Engineer: The target is a DUF3077 domain-containing protein: MNEDSIKGSSTGLKTIGVGVFGEGASGTAADRLFRVEPGHNADFVLEQAALLMNCVSKLTQHVLFEQDEAMICAAHYLSGMAKAMVEDLAHGMMVGSSGHIKSTS

The starting antibody Fv, numbered sequentially along each chain, is: VH: QVQLVQSGAEVKKPGASVKVSCKASGYTFTNDDIHWVRQAPGQGLEWMGWIYPRYGLTNYAQKVQGRVTMTADTSTSTAYMDLRSLRSDDTAVYYCARALKYYGLDVWGQGTTVTVSS VL: DIVMTQTPLSLSVTPGQPASISCKSSQSLLNSKGNNMLYWYLQKPGQPPQLLIYEASNRFSGVPDRFSGSGSGTDFTLKISRVEAEDVGIYYCMQGSYGPATFGQGTKVEIK

Analyst: All structures and binding effects here are computed predictions, not measurements.

Engineer: What happens to binding with heavy-chain D32Q + light-chain Y98E? D32 has no steady contact, and Y98 grazes the target's Q61.

Analyst: It is predicted to improve, so both replacements stay. Q32 still has no steady partner and E98 only brushes the target's L64, so the contacts don't explain the gain.

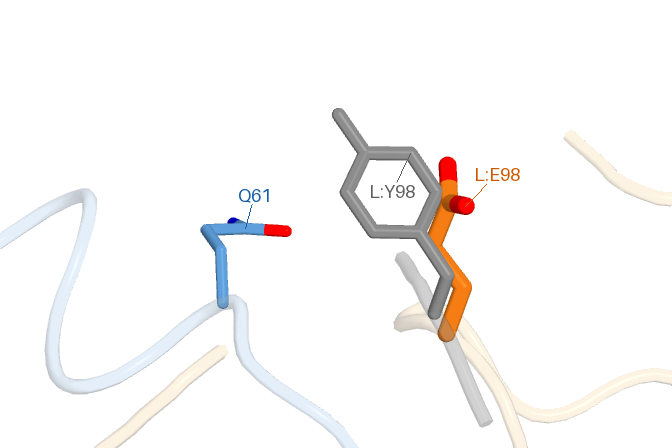
Light-chain Y98E near the target's Q61, with the old side chain gray, the new one orange and target residues blue. Dashes in these pictures mark polar contacts in a single prediction; the text counts only contacts that most of the models share.

Engineer: Is the target predicted to be bound less tightly after heavy-chain Y55Q+K101L? Y55 rests against the target's I72 and H76, while K101 skims its F65, E66 and Q67.

Analyst: Yes, far less tightly than by the best design so far, the predictions say. No reliable pose emerges. Losing a ring against the target's helix may hurt, but K101L could contribute too.

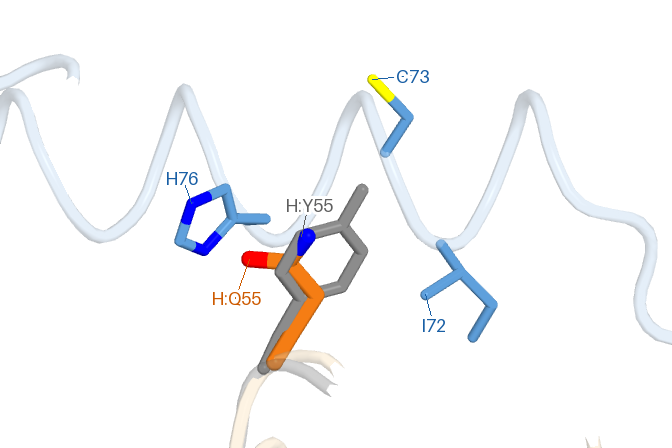
Heavy-chain Y55Q, laid onto the earlier pose, with the target's I72, C73 and H76.

Engineer: Is heavy-chain N59Q + light-chain M37Y harmful or helpful? N59 grazes the target's T60 and Q61, and M37 lies against its F65 and E66.

Analyst: Harmful, in the predictions. Q59 keeps the same faint contacts. Y37 hydrogen-bonds to the target's E66 but leaves its F65, so flexible methionine may fit better there.

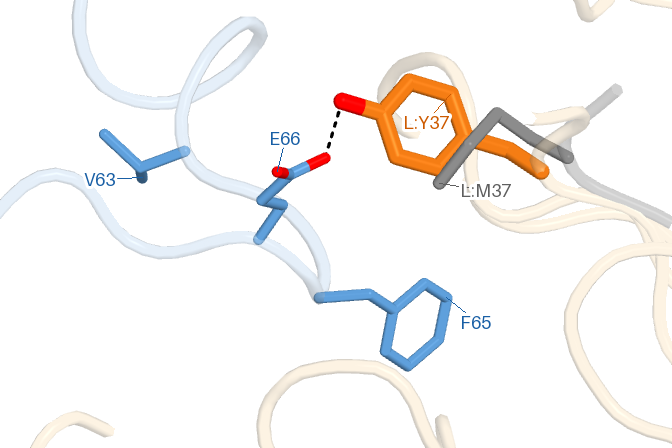
Light-chain M37Y with the target's V63, F65 and E66.

Engineer: Predict how affinity shifts with heavy-chain D33N+Y55N+L105V + light-chain G99N. On the target, D33 grazes L64 and Q67, Y55 covers I72 and H76, L105 meets F65, and G99 skims Q61, H62 and L64.

Analyst: Downward; predicted affinity drops sharply, leaving no dependable pose. Shrinking two side chains that cover hydrophobic surface is a plausible cause, though none of the four is isolated.

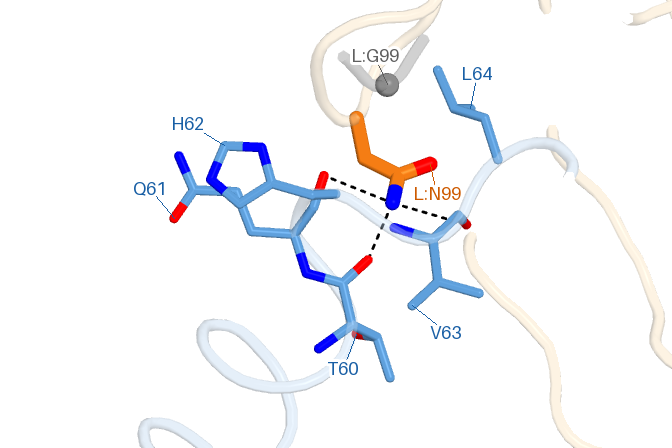
Light-chain G99N with the target's T60 through L64.

Engineer: Does heavy-chain D33L + light-chain G99S strengthen predicted binding? D33 only brushes the target's L64 and Q67, and G99 its Q61, H62 and L64.

Analyst: Yes, modelled binding strengthens, and both are kept. L33 nestles against the target's V63, L64 and Q67, and S99 forms a backbone hydrogen bond with its Q61. Heavy-chain W50 gains packing and a hydrogen bond at the target's V63. A closer fit around this loop seemingly outweighs the salt bridge lost between heavy-chain R54 and the target's E69.

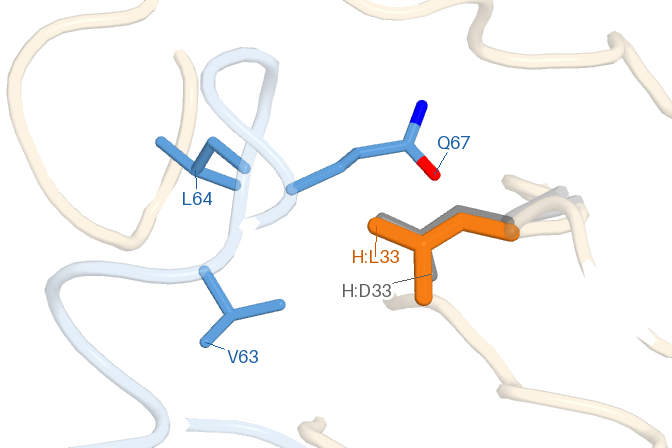
Heavy-chain D33L with the target's V63, L64 and Q67.

Engineer: Is heavy-chain Y55F+L105F favourable or unfavourable? Y55 covers the target's I72 and H76, and L105 its F65.

Analyst: Neither; it is predicted to be neutral and isn't adopted. Both phenylalanines keep those contacts, and F55 adds the target's C73, suggesting the hydroxyl is dispensable. However, heavy-chain H35 loses the target's F65, and heavy-chain W50 loses its hydrogen bond.

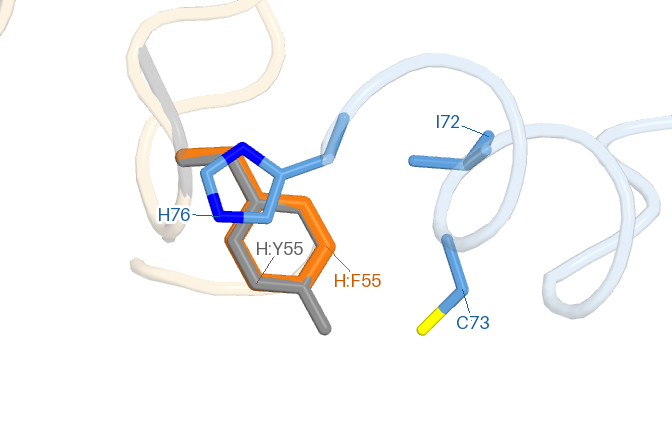
Heavy-chain Y55F with the target's I72, C73 and H76.

Engineer: What happens with heavy-chain L33K+Y52L + light-chain Y39V+S99Y? On the target, L33 contacts V63, L64 and Q67, Y52 meets I72, Y39 meets F65, and S99 bonds with Q61.

Analyst: Predicted binding gets much weaker, and the pose is uncertain. A charge beside hydrophobic residues, two lost rings and added bulk against the loop could each contribute.

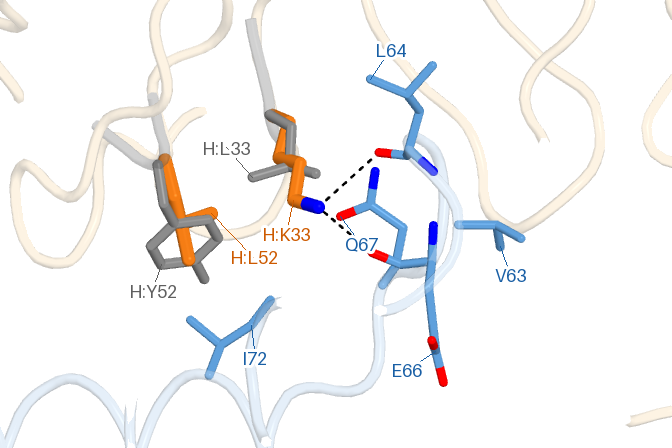
Heavy-chain L33K+Y52L with the target's V63, L64, E66, Q67 and I72.

Engineer: Is the target expected to be held less tightly after heavy-chain A99N+Y102G + light-chain S97L? A99 touches the target's F65 and bonds through its own backbone to the target's Q67. Y102 pairs backbones with that F65, and S97 grazes the target's L64.

Analyst: No, more tightly, as modelled, making this the best design so far. N99 keeps the packing and reaches the target's Q67 with its side chain. G102 retains its backbone bond, light-chain G96 gains one to the target's F65, and L97 stays peripheral. Better hydrogen bonding may explain the gain, although heavy-chain L33 loses the target's V63.

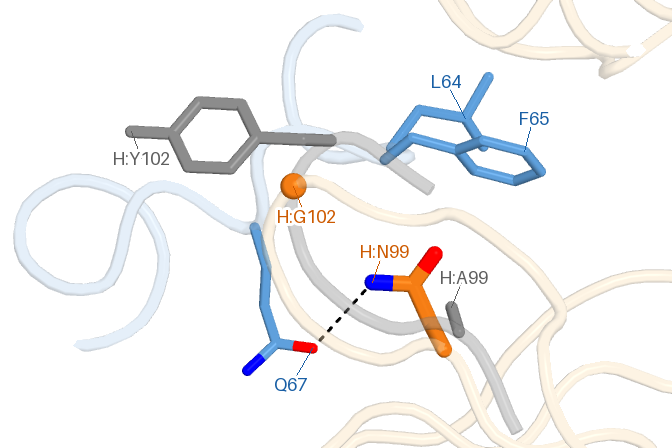
Heavy-chain A99N+Y102G with the target's L64, F65 and Q67.

Engineer: Is heavy-chain L33Q+W50L harmful or helpful? L33 holds the target's Q67, while W50 covers its T60 and V63 and bonds to the latter's backbone.

Analyst: Very harmful, by prediction. Q33 adds a bond to the target's L64 backbone, but L50 scarcely reaches that residue and loses tryptophan's contacts. Heavy-chain N31 and the heavy-chain N99 side chain also lose bonds to the target's Q67. Leucine probably cannot replace the broad, hydrogen-bonding indole, though Q33 may share the blame.

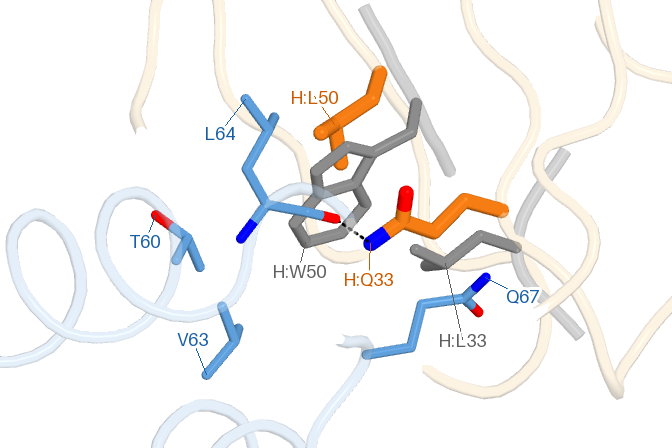
Heavy-chain L33Q+W50L with the target's T60, V63, L64 and Q67.

Engineer: Which way does light-chain Y39W+G96I+L97I shift predicted affinity? Y39 touches the target's F65, G96 bonds to that residue's backbone, and L97 grazes the target's L64.

Analyst: Downward, as computed. W39 and I96 both contact the target's F65, and I96 adds its L64, while I97 stays marginal. But the backbone bond disappears, and light-chain E55 sits near the target's like-charged E66. The extra bulk may unseat the loop.

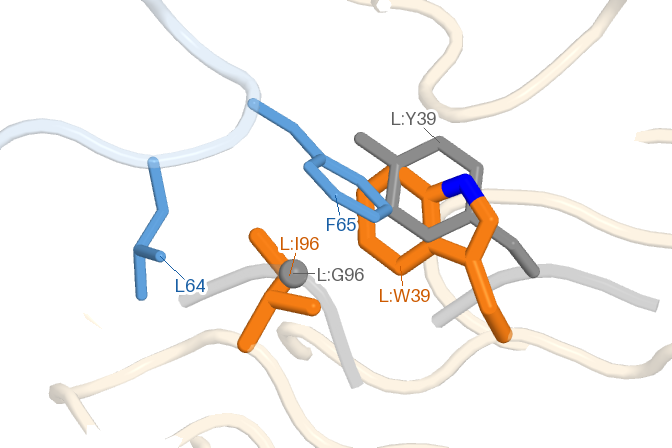
Light-chain G96I+Y39W with the target's L64 and F65.

Engineer: Does heavy-chain N99F+K101H strengthen modelled binding? N99 holds the target's F65 and Q67, and K101 now touches its Q67 and forms a salt bridge with its E69.

Analyst: No, predicted binding gets far weaker. F99 touches both of asparagine's partners without hydrogen bonding, H101 loses the salt bridge, and two backbone bonds to the target's F65 vanish. Packing apparently cannot substitute for this polar network.

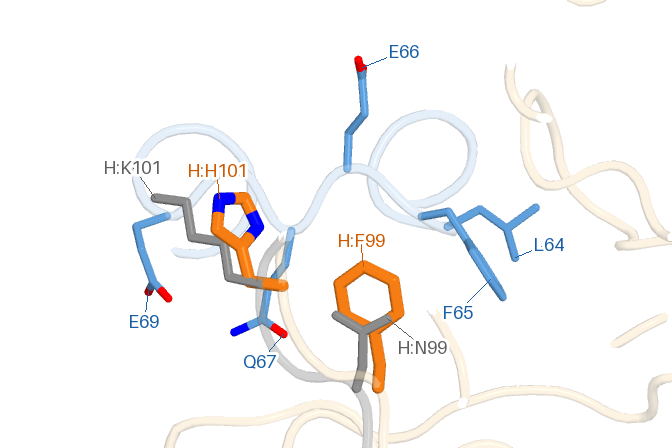
Heavy-chain N99F+K101H with the target's L64 through Q67 and E69.

Engineer: State whether heavy-chain N99S+G104S+L105N is favourable or unfavourable. All three touch the target's F65, G104 only faintly, and N99 also bonds to its Q67.

Analyst: Strongly unfavourable, in the predictions. The pose moves, S99 merely brushes the target's Q67, and S104 and N105 have no steady contact. These small polar residues probably dismantle the pocket around the target's F65.

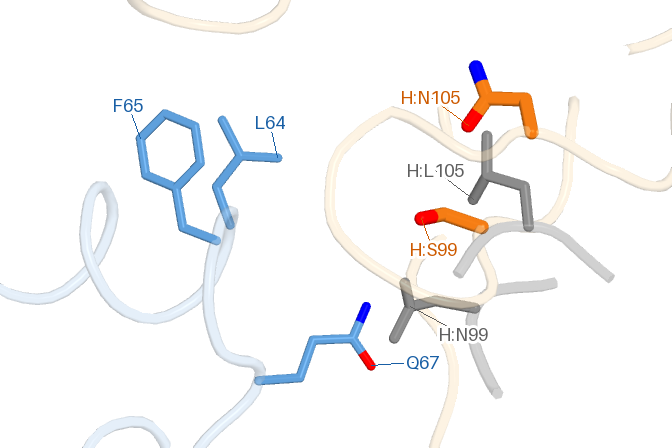
Heavy-chain N99S+L105N with the target's L64, F65 and Q67.

Engineer: What happens with heavy-chain L105I + light-chain L30V+S32D+A101G? L105 meets the target's F65 and A101 its L64, while L30 and S32 have no steady contact.

Analyst: Predicted binding improves, and all four carry forward. I105 still meets the target's F65, G101 barely reaches its L64, and V30 and D32 remain unengaged. Light-chain K33 gains a salt bridge to the target's E66, and light-chain S99 a bond to its V63 backbone, while some other contacts lapse. The benefit may be indirect and can't be assigned to one replacement.

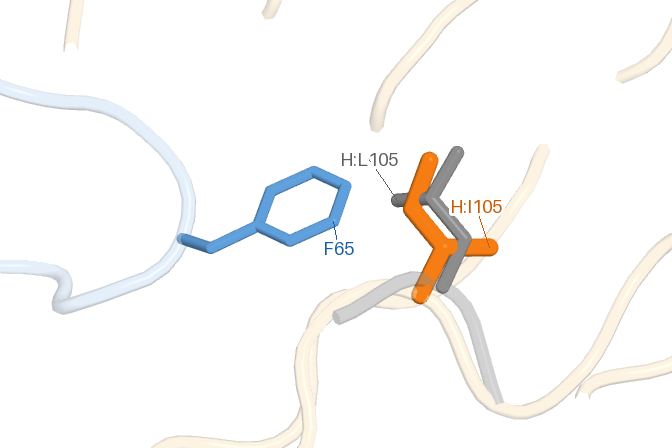
Heavy-chain L105I with the target's F65.

Engineer: Will predicted binding be looser after heavy-chain Y55F + light-chain N31R? Y55 covers the target's I72 and H76, and N31 hydrogen-bonds to its E66.

Analyst: No, about equally tight, as modelled, so neither is kept. F55 preserves the helix contacts, again suggesting the ring is what matters. R31 leans on the target's E66 without forming a salt bridge.

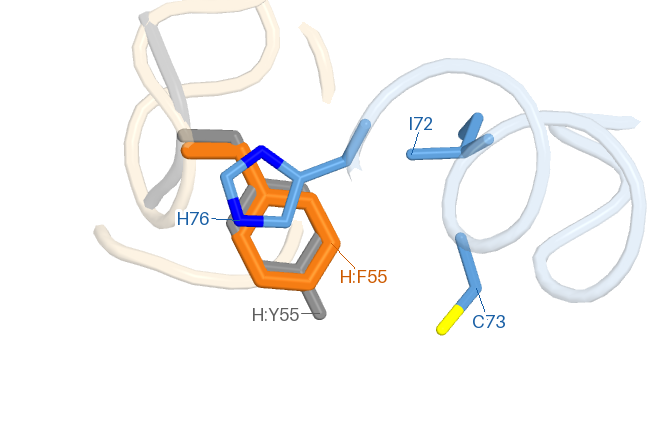
Heavy-chain Y55F beside the target's I72, C73 and H76.

Engineer: Is light-chain K33P+Y39F harmful or helpful? K33 pairs with the target's E66, and Y39 touches its F65.

Analyst: Neither, by prediction, and the best design so far stands. F39 keeps the packing, while P33 gives up the salt bridge, which may therefore be worth little.

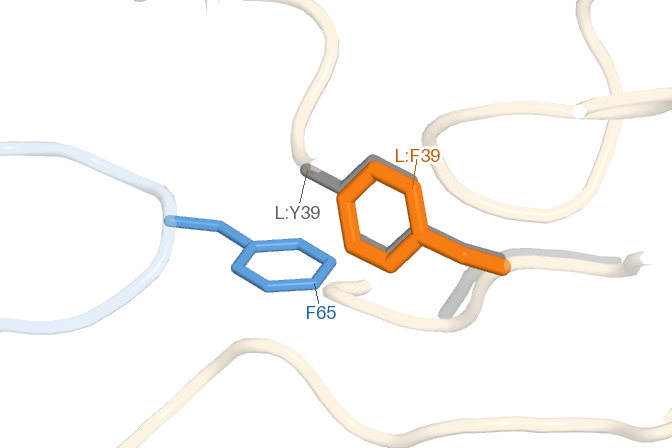
Light-chain Y39F with the target's F65.

Engineer: Predict the affinity shift for heavy-chain N31T + light-chain Y39L. N31's backbone bonds to the target's Q67, and Y39 lies against the target's F65.

Analyst: Neither direction; expected affinity is about unchanged, and the candidate is set aside. Both contacts survive, while others are traded elsewhere. A backbone bond needn't depend on the side chain, and leucine seems to offer enough hydrophobic surface.

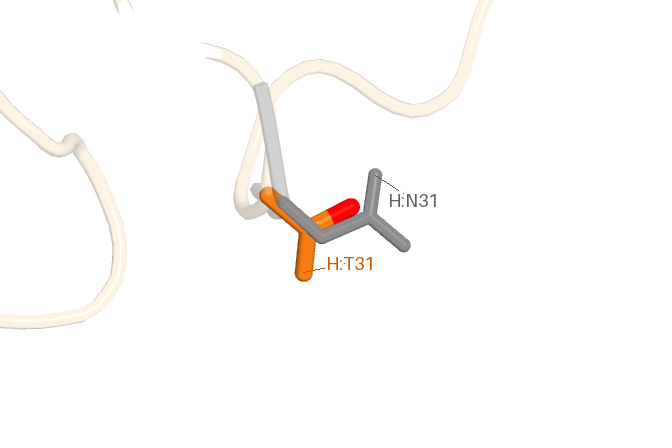
Heavy-chain N31T, with no target residue close enough to draw.

Engineer: Does heavy-chain Y55R+N99G strengthen predicted binding? Y55 covers the target's I72 and H76, while N99 hydrogen-bonds to its Q67 and the backbone of its F65.

Analyst: No, modelled binding weakens. R55 keeps only the target's H76, and G99 makes just a backbone bond to its Q67. Losing contact with the target's I72 and F65 is the likely cost.

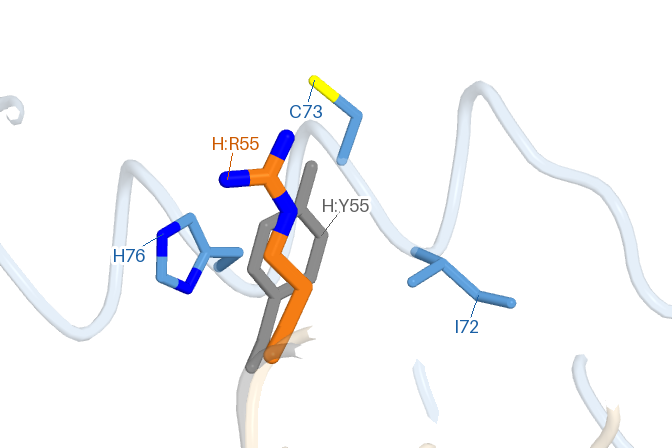
Heavy-chain Y55R with the target's I72, C73 and H76.

Engineer: Which design is best overall?

Analyst: The one carrying heavy-chain D32Q+D33L+A99N+Y102G+L105I and light-chain L30V+S32D+S97L+Y98E+G99S+A101G. It has a confidently modelled interface and is predicted to bind far better than the start: VH: QVQLVQSGAEVKKPGASVKVSCKASGYTFTNQLIHWVRQAPGQGLEWMGWIYPRYGLTNYAQKVQGRVTMTADTSTSTAYMDLRSLRSDDTAVYYCARNLKGYGIDVWGQGTTVTVSS VL: DIVMTQTPLSLSVTPGQPASISCKSSQSLVNDKGNNMLYWYLQKPGQPPQLLIYEASNRFSGVPDRFSGSGSGTDFTLKISRVEAEDVGIYYCMQGLESPGTFGQGTKVEIK

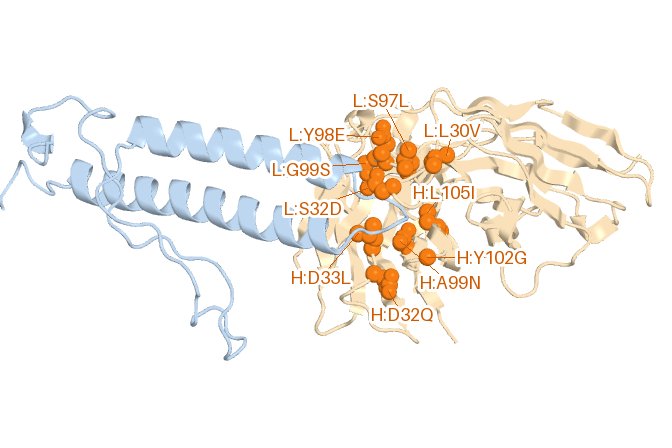
The final complex, with the target pale blue, the binder pale orange and side chains that differ from the start as orange spheres.

Engineer: What does this target want from a binder?

Analyst: The predictions favour enclosing its V63 to Q67 loop with packing and hydrogen bonds, many to backbone atoms. Since replacements come in groups, individual preferences are inferences.

Around the target's F65, they favour isoleucine, leucine or phenylalanine at heavy-chain 105, tyrosine, phenylalanine or leucine at light-chain 39, and methionine at light-chain 37, with light-chain G96 leaving room. Heavy-chain L33 and N99 hold the target's Q67, while heavy-chain W50 and light-chain S99 bond to its V63 backbone. Against the helix bearing the target's I72 and H76, they favour an aromatic ring at heavy-chain 55, alongside heavy-chain Y52 and L57.

Candidates fare worse with non-aromatic polar residues at heavy-chain 55, valine or asparagine at heavy-chain 105, added bulk at light-chain 39 and 96, or replacement of heavy-chain W50 or N99. Salt bridges appear more expendable than a close fit around the loop.